# Stepwise changes to a minibinder against a NifB/NifX family protein

The target was a NifB/NifX family molybdenum-iron cluster-binding protein from unclassified Theionarchaea.

Target sequence: MKIGIPATGETLEAVIDPRFGRCKFFVIVDTDTMEVRAVSNSGGKAGEGAGIQAAQTLANEDVQAVIGANFGPNAFMTLKYANIKVYNGEGTVLQVIEQFKKGELQEMKGSNVPKKAGQFTR

Starting binder sequence: NNDVEDTPEVRREREAFKKAFREKLKKEGVFDLTDGEFEQIMRIVFNLLLRRYGPEGMFVFLNV

Structure prediction before any mutation:
Amino acid sequence: MKIGIPATGETLEAVIDPRFGRCKFFVIVDTDTMEVRAVSNSGGKAGEGAGIQAAQTLANEDVQAVIGANFGPNAFMTLKYANIKVYNGEGTVLQVIEQFKKGELQEMKGSNVPKKAGQFTR
Amino acid sequence: NNDVEDTPEVRREREAFKKAFREKLKKEGVFDLTDGEFEQIMRIVFNLLLRRYGPEGMFVFLNV
């Protein structure tokens, strides 16, 4: 199964980037072979629609699931209707892949970031 | 982008998909997309579902 992970770097040791749409890289892991590669998130520099463009990047890689910390409503909607499952996870890419293979991650049923959310002042 | 040729047939299918997708979103209570956001999401979903499932499977997946 191909899993996409928003990351701060290109390897299994990278930390998950909490921002799905504005991460630098997606690390793509095939959980059957443990083959690993990375793609740049070129949509991360987009002003509007960064989450939508990030979802397109993963869809183009034939990703079946995504593991990340936070997903905006437009990103989540795009992934949902593109039939890409969304899981919540934190830590390194390797840590969440191991947890995913053990069935320890929860599938998200909706976005955890409000649309047009202002700043979290706290 | 080389995902799907933009032929007249694909454009007609995309317009049909667009109408169905808009109705799906309304039915699920999605009302706060700008026209630009809707168009972007619709095109991504259309191209992916068409590539994976073909023209018939694409509508079956969307229609629930």

All structures and outcomes here were predicted computationally, and none was checked by experiment.

Step 1. In terms of predicted binding, F61I made the binder superior to the starting design. F61, in the binder's third helix, had packed against the target's loop residue N83, and I61 did the same. The smaller aliphatic side chain may have fitted there more comfortably than the ring, though the contacts alone did not explain the gain. This variant became the reference.

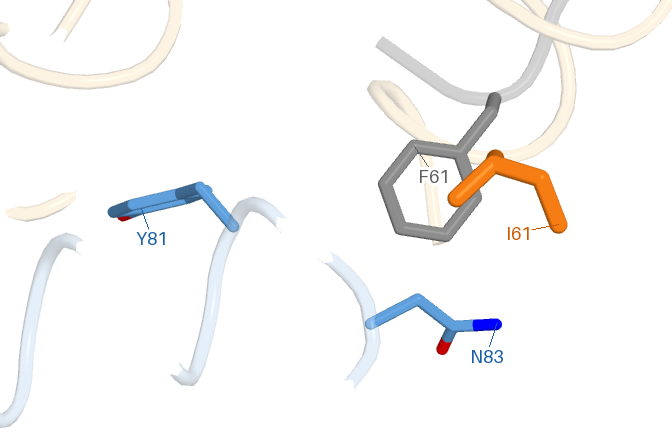
F61I beside target Y81 and N83, with the old side chain in gray, the new one in orange and target residues in blue. Here and below, any dashes link polar atoms that lie close in one sampled model; some don't hold up in repeat predictions, and the text doesn't count them.

Step 2. What I44H did to predicted binding was weaken it severely. I44, in the binder's second helix, had rested against target I52, Q56 and T78, whereas the histidine variant could not be placed on the target with confidence. A polar, flat imidazole was probably a poor substitute for an aliphatic group against these helical residues. The change was dropped.

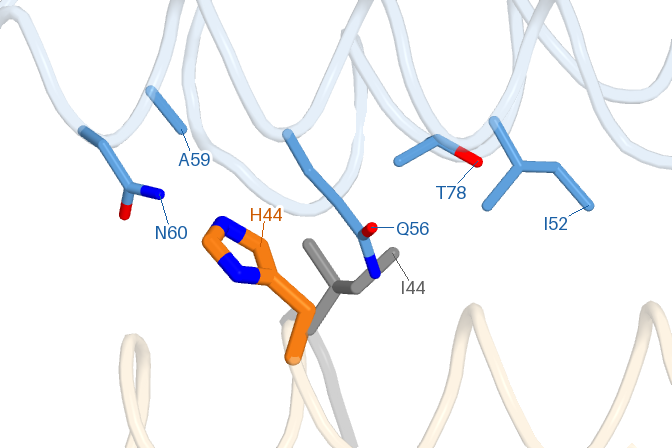
I44H with target I52, Q56, A59, N60 and T78.

Step 3. Next came I41W, and the predicted call was greatly reduced binding. I41, also in the binder's second helix, had nestled among target I52, N74 and T78. With tryptophan there, no reliable arrangement of the complex emerged. The likely reading was that a space bordered by several target side chains had no room for an indole, and I41 stayed.

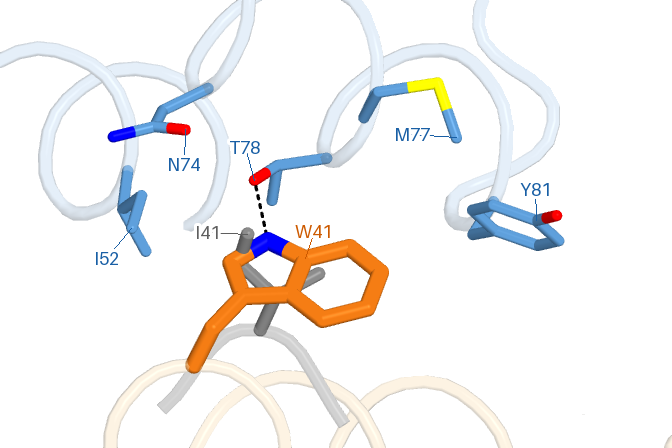
I41W with target I52, N74, M77, T78 and Y81.

Step 4. With I44V and V64Q together, predicted affinity improved over the reference. In the binder's second helix, V44 kept the contacts with target Q56 and T78 but lost the one with I52 in this model, while neighbouring binder V45 gained packing against target T78. At the binder's C-terminus, V64 had made no stable contact, and Q64 just brushed target N83.

A shorter side chain at 44 may have let the helix settle closer, and a terminal amide may have suited the polar asparagine. Neither change was tested alone, so the credit could not be divided. Both were carried forward.

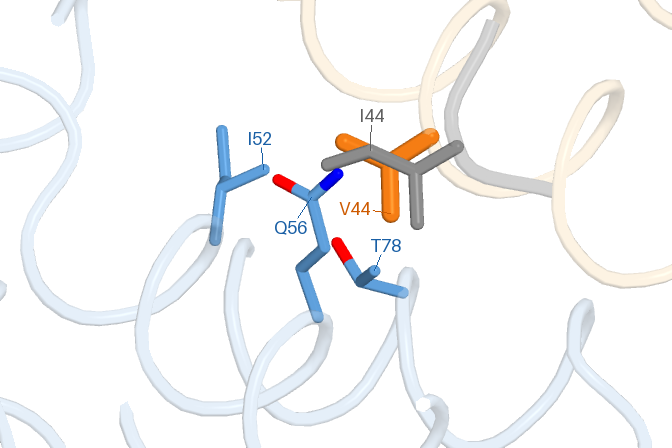
I44V with target I52, Q56 and T78.

Step 5. As a partner for the target, the L62V variant was predicted to be inferior to the reference. L62, in the binder's third helix, had grazed target Y81, and V62 had no lasting contact. Losing that light touch may have mattered, as may valine's lower preference for helices. The reference kept L62.

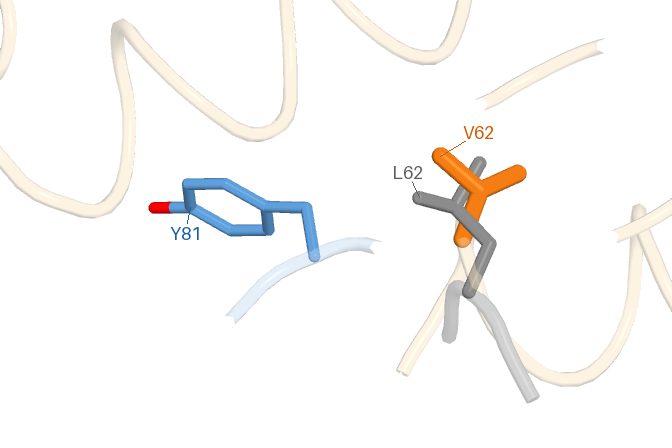
L62V with target Y81.

Step 6. E28D left modelled binding about as it was. E28, in the binder's first helix, had formed a salt bridge with target K80 and both hydrogen-bonded to and packed against target Y81. D28 gave up the packing but preserved the polar interactions, which suggested that the carboxylate mattered more than the length of the chain carrying it. E28 remained in the reference.

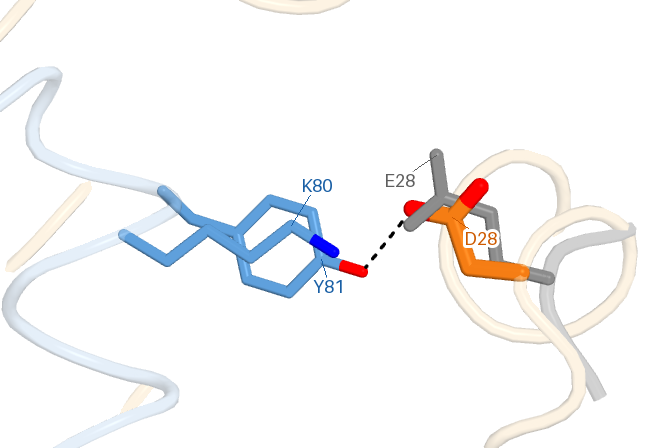
E28D with target K80 and Y81.

Step 7. For Q40I, the prediction was reduced binding. Q40, in the binder's second helix, had lain against target I52. I40 kept that contact and also reached target F120, but binder V44 lost its packing on target T78. A side chain branched close to the backbone may have nudged the helix out of its preferred seating, at a cost the new contact did not repay. The change was not kept.

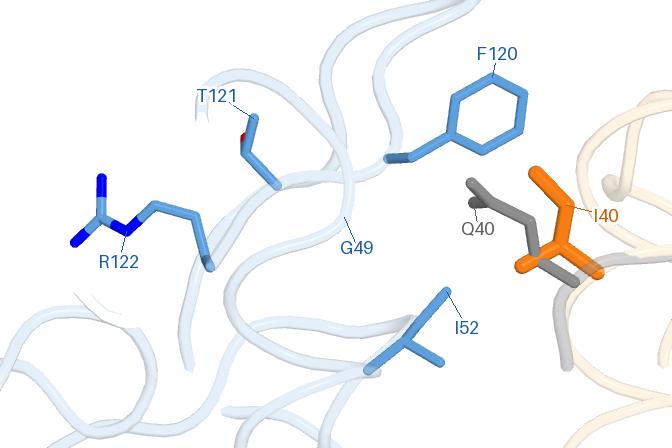
Q40I with target G49, I52, F120, T121 and R122.

Step 8. After D32E, computed affinity stayed at about the reference level. This residue sat in the loop between the binder's first two helices and made a backbone hydrogen bond with target K115 both before and after. With the charge and that bond preserved, an extra methylene apparently made little difference. The reference kept D32.

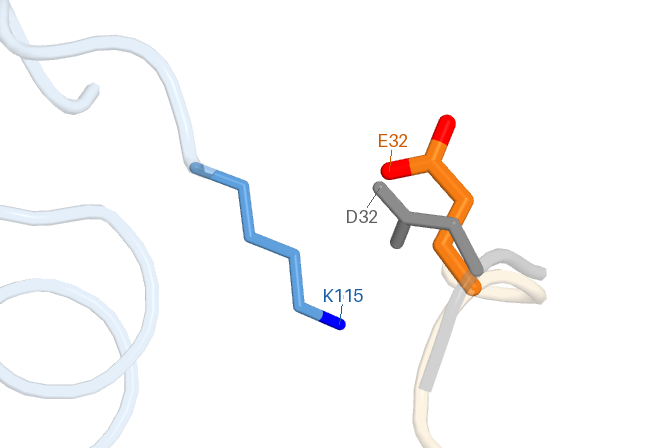
D32E with target K115.

Step 9. In terms of expected binding, E28Y made the binder far inferior to the reference. The salt bridge to target K80 and the hydrogen bond to target Y81 both disappeared, and Y28 only skimmed Y81. Binder L25 gained packing against target M77, which did not make up the difference. Set beside the tolerated aspartate, this pointed to a need for an acidic group at this spot on the first helix, and E28 stayed.

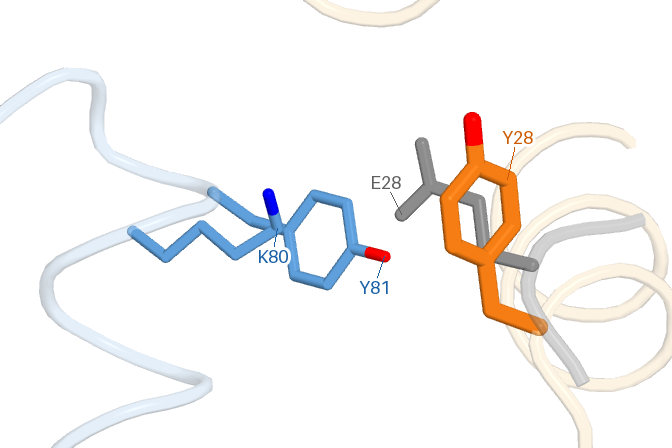
E28Y with target K80 and Y81.

Step 10. What F21M and I61S did together was weaken predicted binding sharply. In the binder's first helix, M21 still leaned on target Y81, as F21 had. In the third helix, S61 hardly reached target N83, against which I61 had packed. Losing an aromatic partner for Y81 or losing nonpolar bulk beside N83 could each have hurt, and the pair did not show which mattered more. Both changes were discarded.

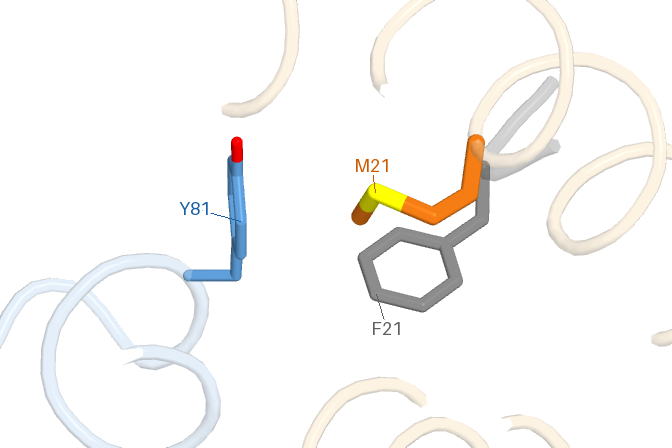
F21M with target Y81.

Step 11. L48A came next, and the predicted call was enhanced binding. L48, in the binder's second helix, had pressed on target A59, whereas A48 made only glancing contact with target A59 and A82. Binder R52 also lost its hydrogen bond to the backbone of target V63.

The contacts therefore offered no direct explanation. One possibility was that leucine had been a little too bulky opposite the target's helices, and that alanine eased the fit while also favouring the binder's own helix. This variant became the reference.

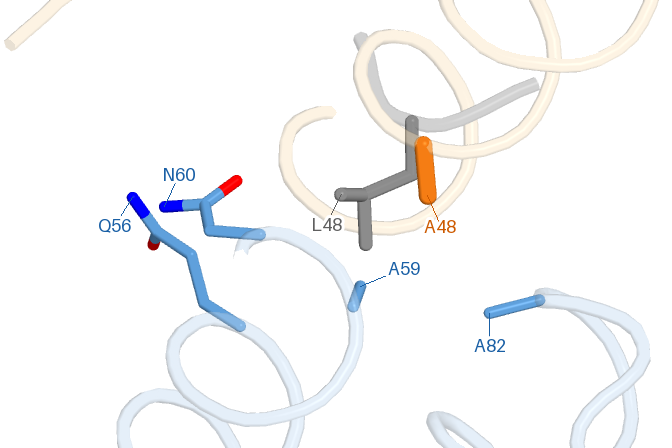
L48A with target Q56, A59, N60 and A82.

Step 12. With V44L and A48I, predicted affinity diminished versus the reference. L44 contacted target I52, Q56 and T78, just as V44 did in the current reference. I48 packed against target A59 and A82, which alanine had only grazed, and binder R52 regained its hydrogen bond to the target V63 backbone. The fuller contact brought no benefit, perhaps because this face of the second helix fitted best with small side chains. Neither change could be blamed alone, and neither was kept.

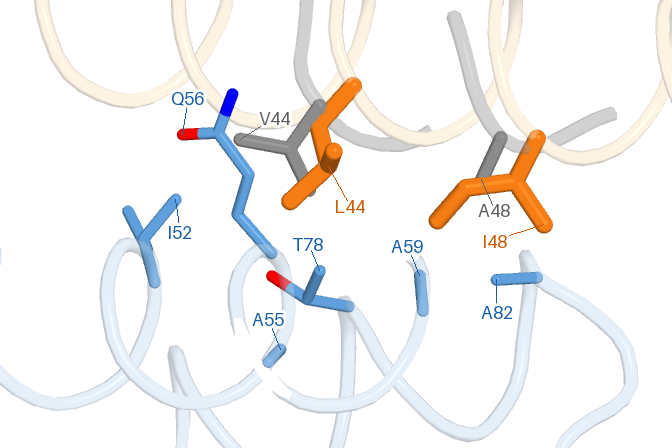
V44L and A48I with target I52, A55, Q56, A59, T78 and A82.

Step 13. For binding the target, Q40R was predicted to put the binder on par with the reference. R40 lay against target I52 as glutamine had, and its positive charge found no salt bridge. The methylene stretch common to both side chains probably supplied what this position needed. Q40 was retained.

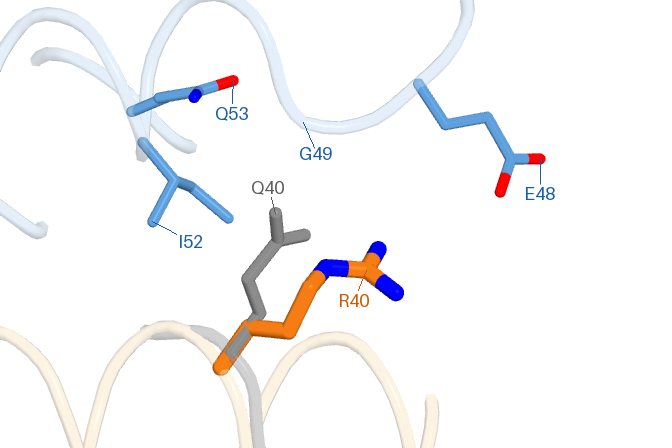
Q40R with target E48, G49, I52 and Q53.

Step 14. N2D left computed binding essentially unchanged. The position lay in the binder's N-terminal loop, where neither asparagine nor aspartate held a persistent contact with the target. The added charge seemingly had nothing to act on, and the change was not adopted.

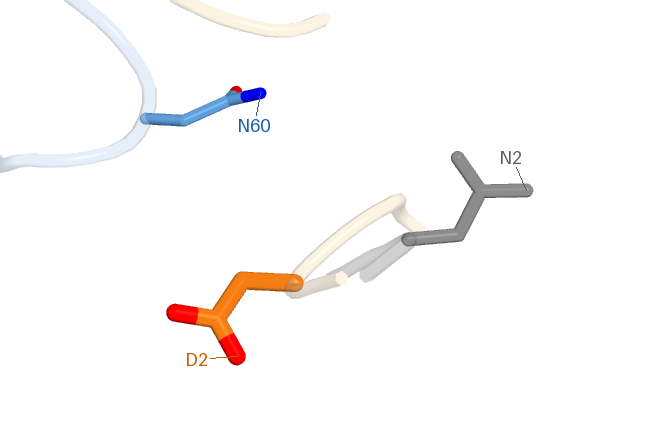
N2D with target N60, the old binder superimposed on the new pose.

Step 15. On V30M with E37D, the predicted call was no real effect on binding. In the binder's loop after the first helix, M30 took over valine's packing against target M77. In the second helix, D37 kept the hydrogen bond that E37 had made to target N74. Both positions appeared to tolerate a different length with similar chemistry, although opposing effects could have cancelled. The reference was unchanged.

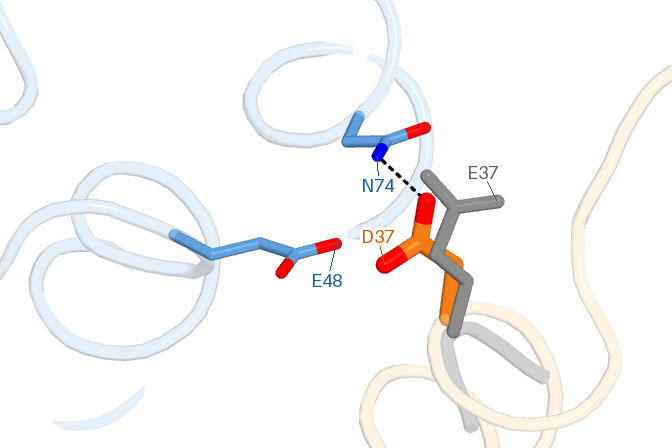
E37D with target E48 and N74.

Step 16. With Q40L, the reference's predicted affinity was roughly retained. L40 rested on target I52, as glutamine and arginine had. Since leucine was tolerated and its isomer isoleucine was not, the penalty in step 7 more likely came from branching at the beta carbon than from hydrophobicity. Q40 again stayed.

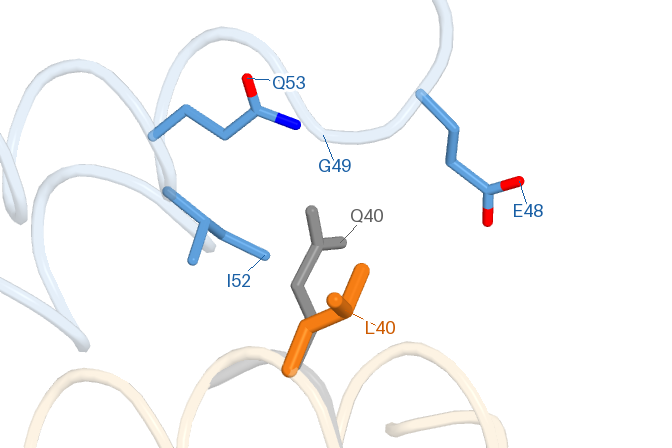
Q40L with target E48, G49, I52 and Q53.

Step 17. In modelled binding, Y53Q left the binder far inferior to the reference. Y53, in the binder's second helix, had hydrogen-bonded to target N83, which Q53 scarcely reached. Binder Q64 also lost the hydrogen bond it made to N83 in the current reference, and binder E28 stopped packing against target Y81.

In exchange, binder R52 bonded to the target V63 backbone and binder I61 picked up target Y81. These scattered shifts suggested that tyrosine's reach and rigid ring had helped position the surrounding interface. Y53 was kept.

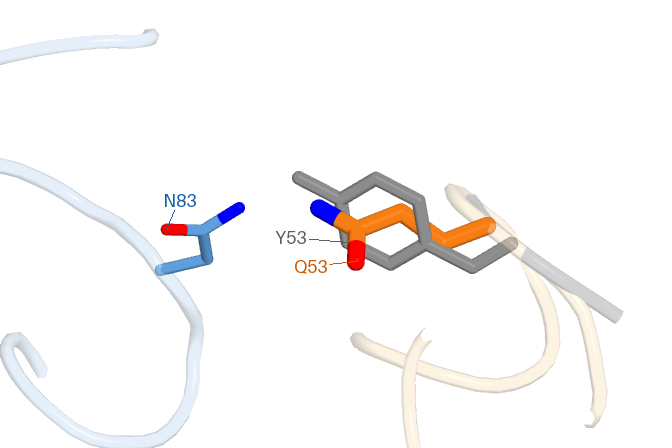
Y53Q with target N83.

Step 18. What R51H did to predicted binding was leave it much the same. R51, in the binder's second helix, had made a salt bridge with target D62 and a hydrogen bond to the backbone of target A59. H51 replaced these with a hydrogen bond to D62. Either a polar contact was enough here or the position contributed little, and the reference kept R51.

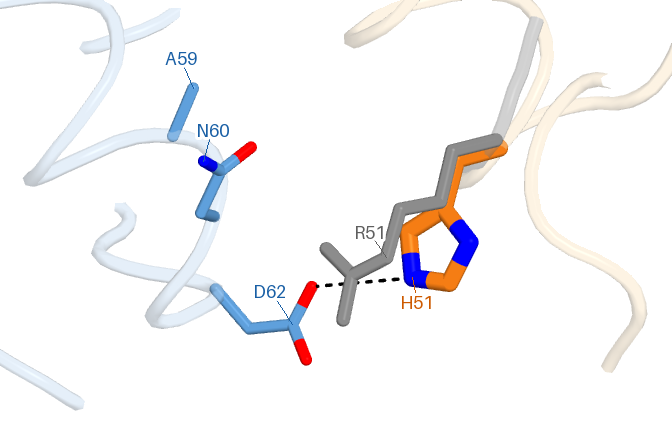
R51H with target A59, N60 and D62.

The best design overall was the reference established in step 11, carrying I44V, L48A, F61I and V64Q. It was predicted to bind far better than the starting design, and its interface was modelled with confidence.

Final binder sequence: NNDVEDTPEVRREREAFKKAFREKLKKEGVFDLTDGEFEQIMRVVFNALLRRYGPEGMFVILNQ

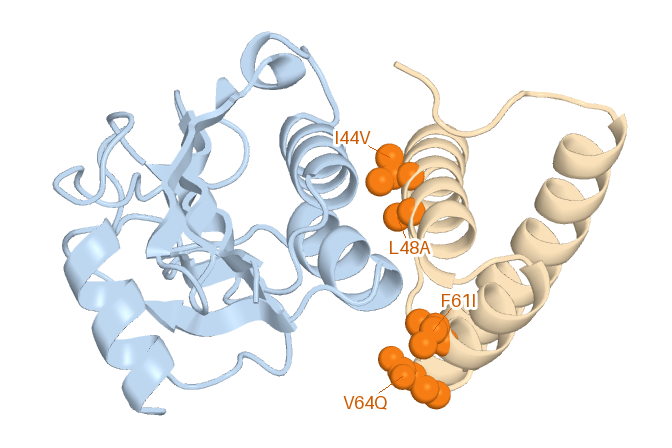
The whole final complex, with the target in pale blue, the binder in pale orange and side chains that differ from the start as orange spheres.

Taken together, the predictions favoured a compact aliphatic face on the binder's second helix, with I41, V44 and V45 covering the target surface around I52, Q56, M77, T78 and Y81. Alanine was preferred to leucine at binder position 48, next to binder L49 on target A82. Around target Y81, the favoured design used binder F21, K24 and L25 for packing, plus an acid at 28, either glutamate or aspartate, that also paired with target K80. Target N83 was best served by hydrogen bonds from binder Y53 and Q64 and by packing from binder I61.

Other binder positions were more forgiving in the predictions. Position 30 took valine or methionine against target M77, 37 took either acid against target N74, 40 took glutamine, arginine or leucine against target I52, and 51 took arginine or histidine against target D62. The binder changes to avoid were above all tryptophan at 41, histidine at 44, tyrosine at 28, glutamine at 53 and the combination of M21 with S61. Isoleucine at 40, valine at 62 and enlarging 44 and 48 together carried smaller but clear predicted costs.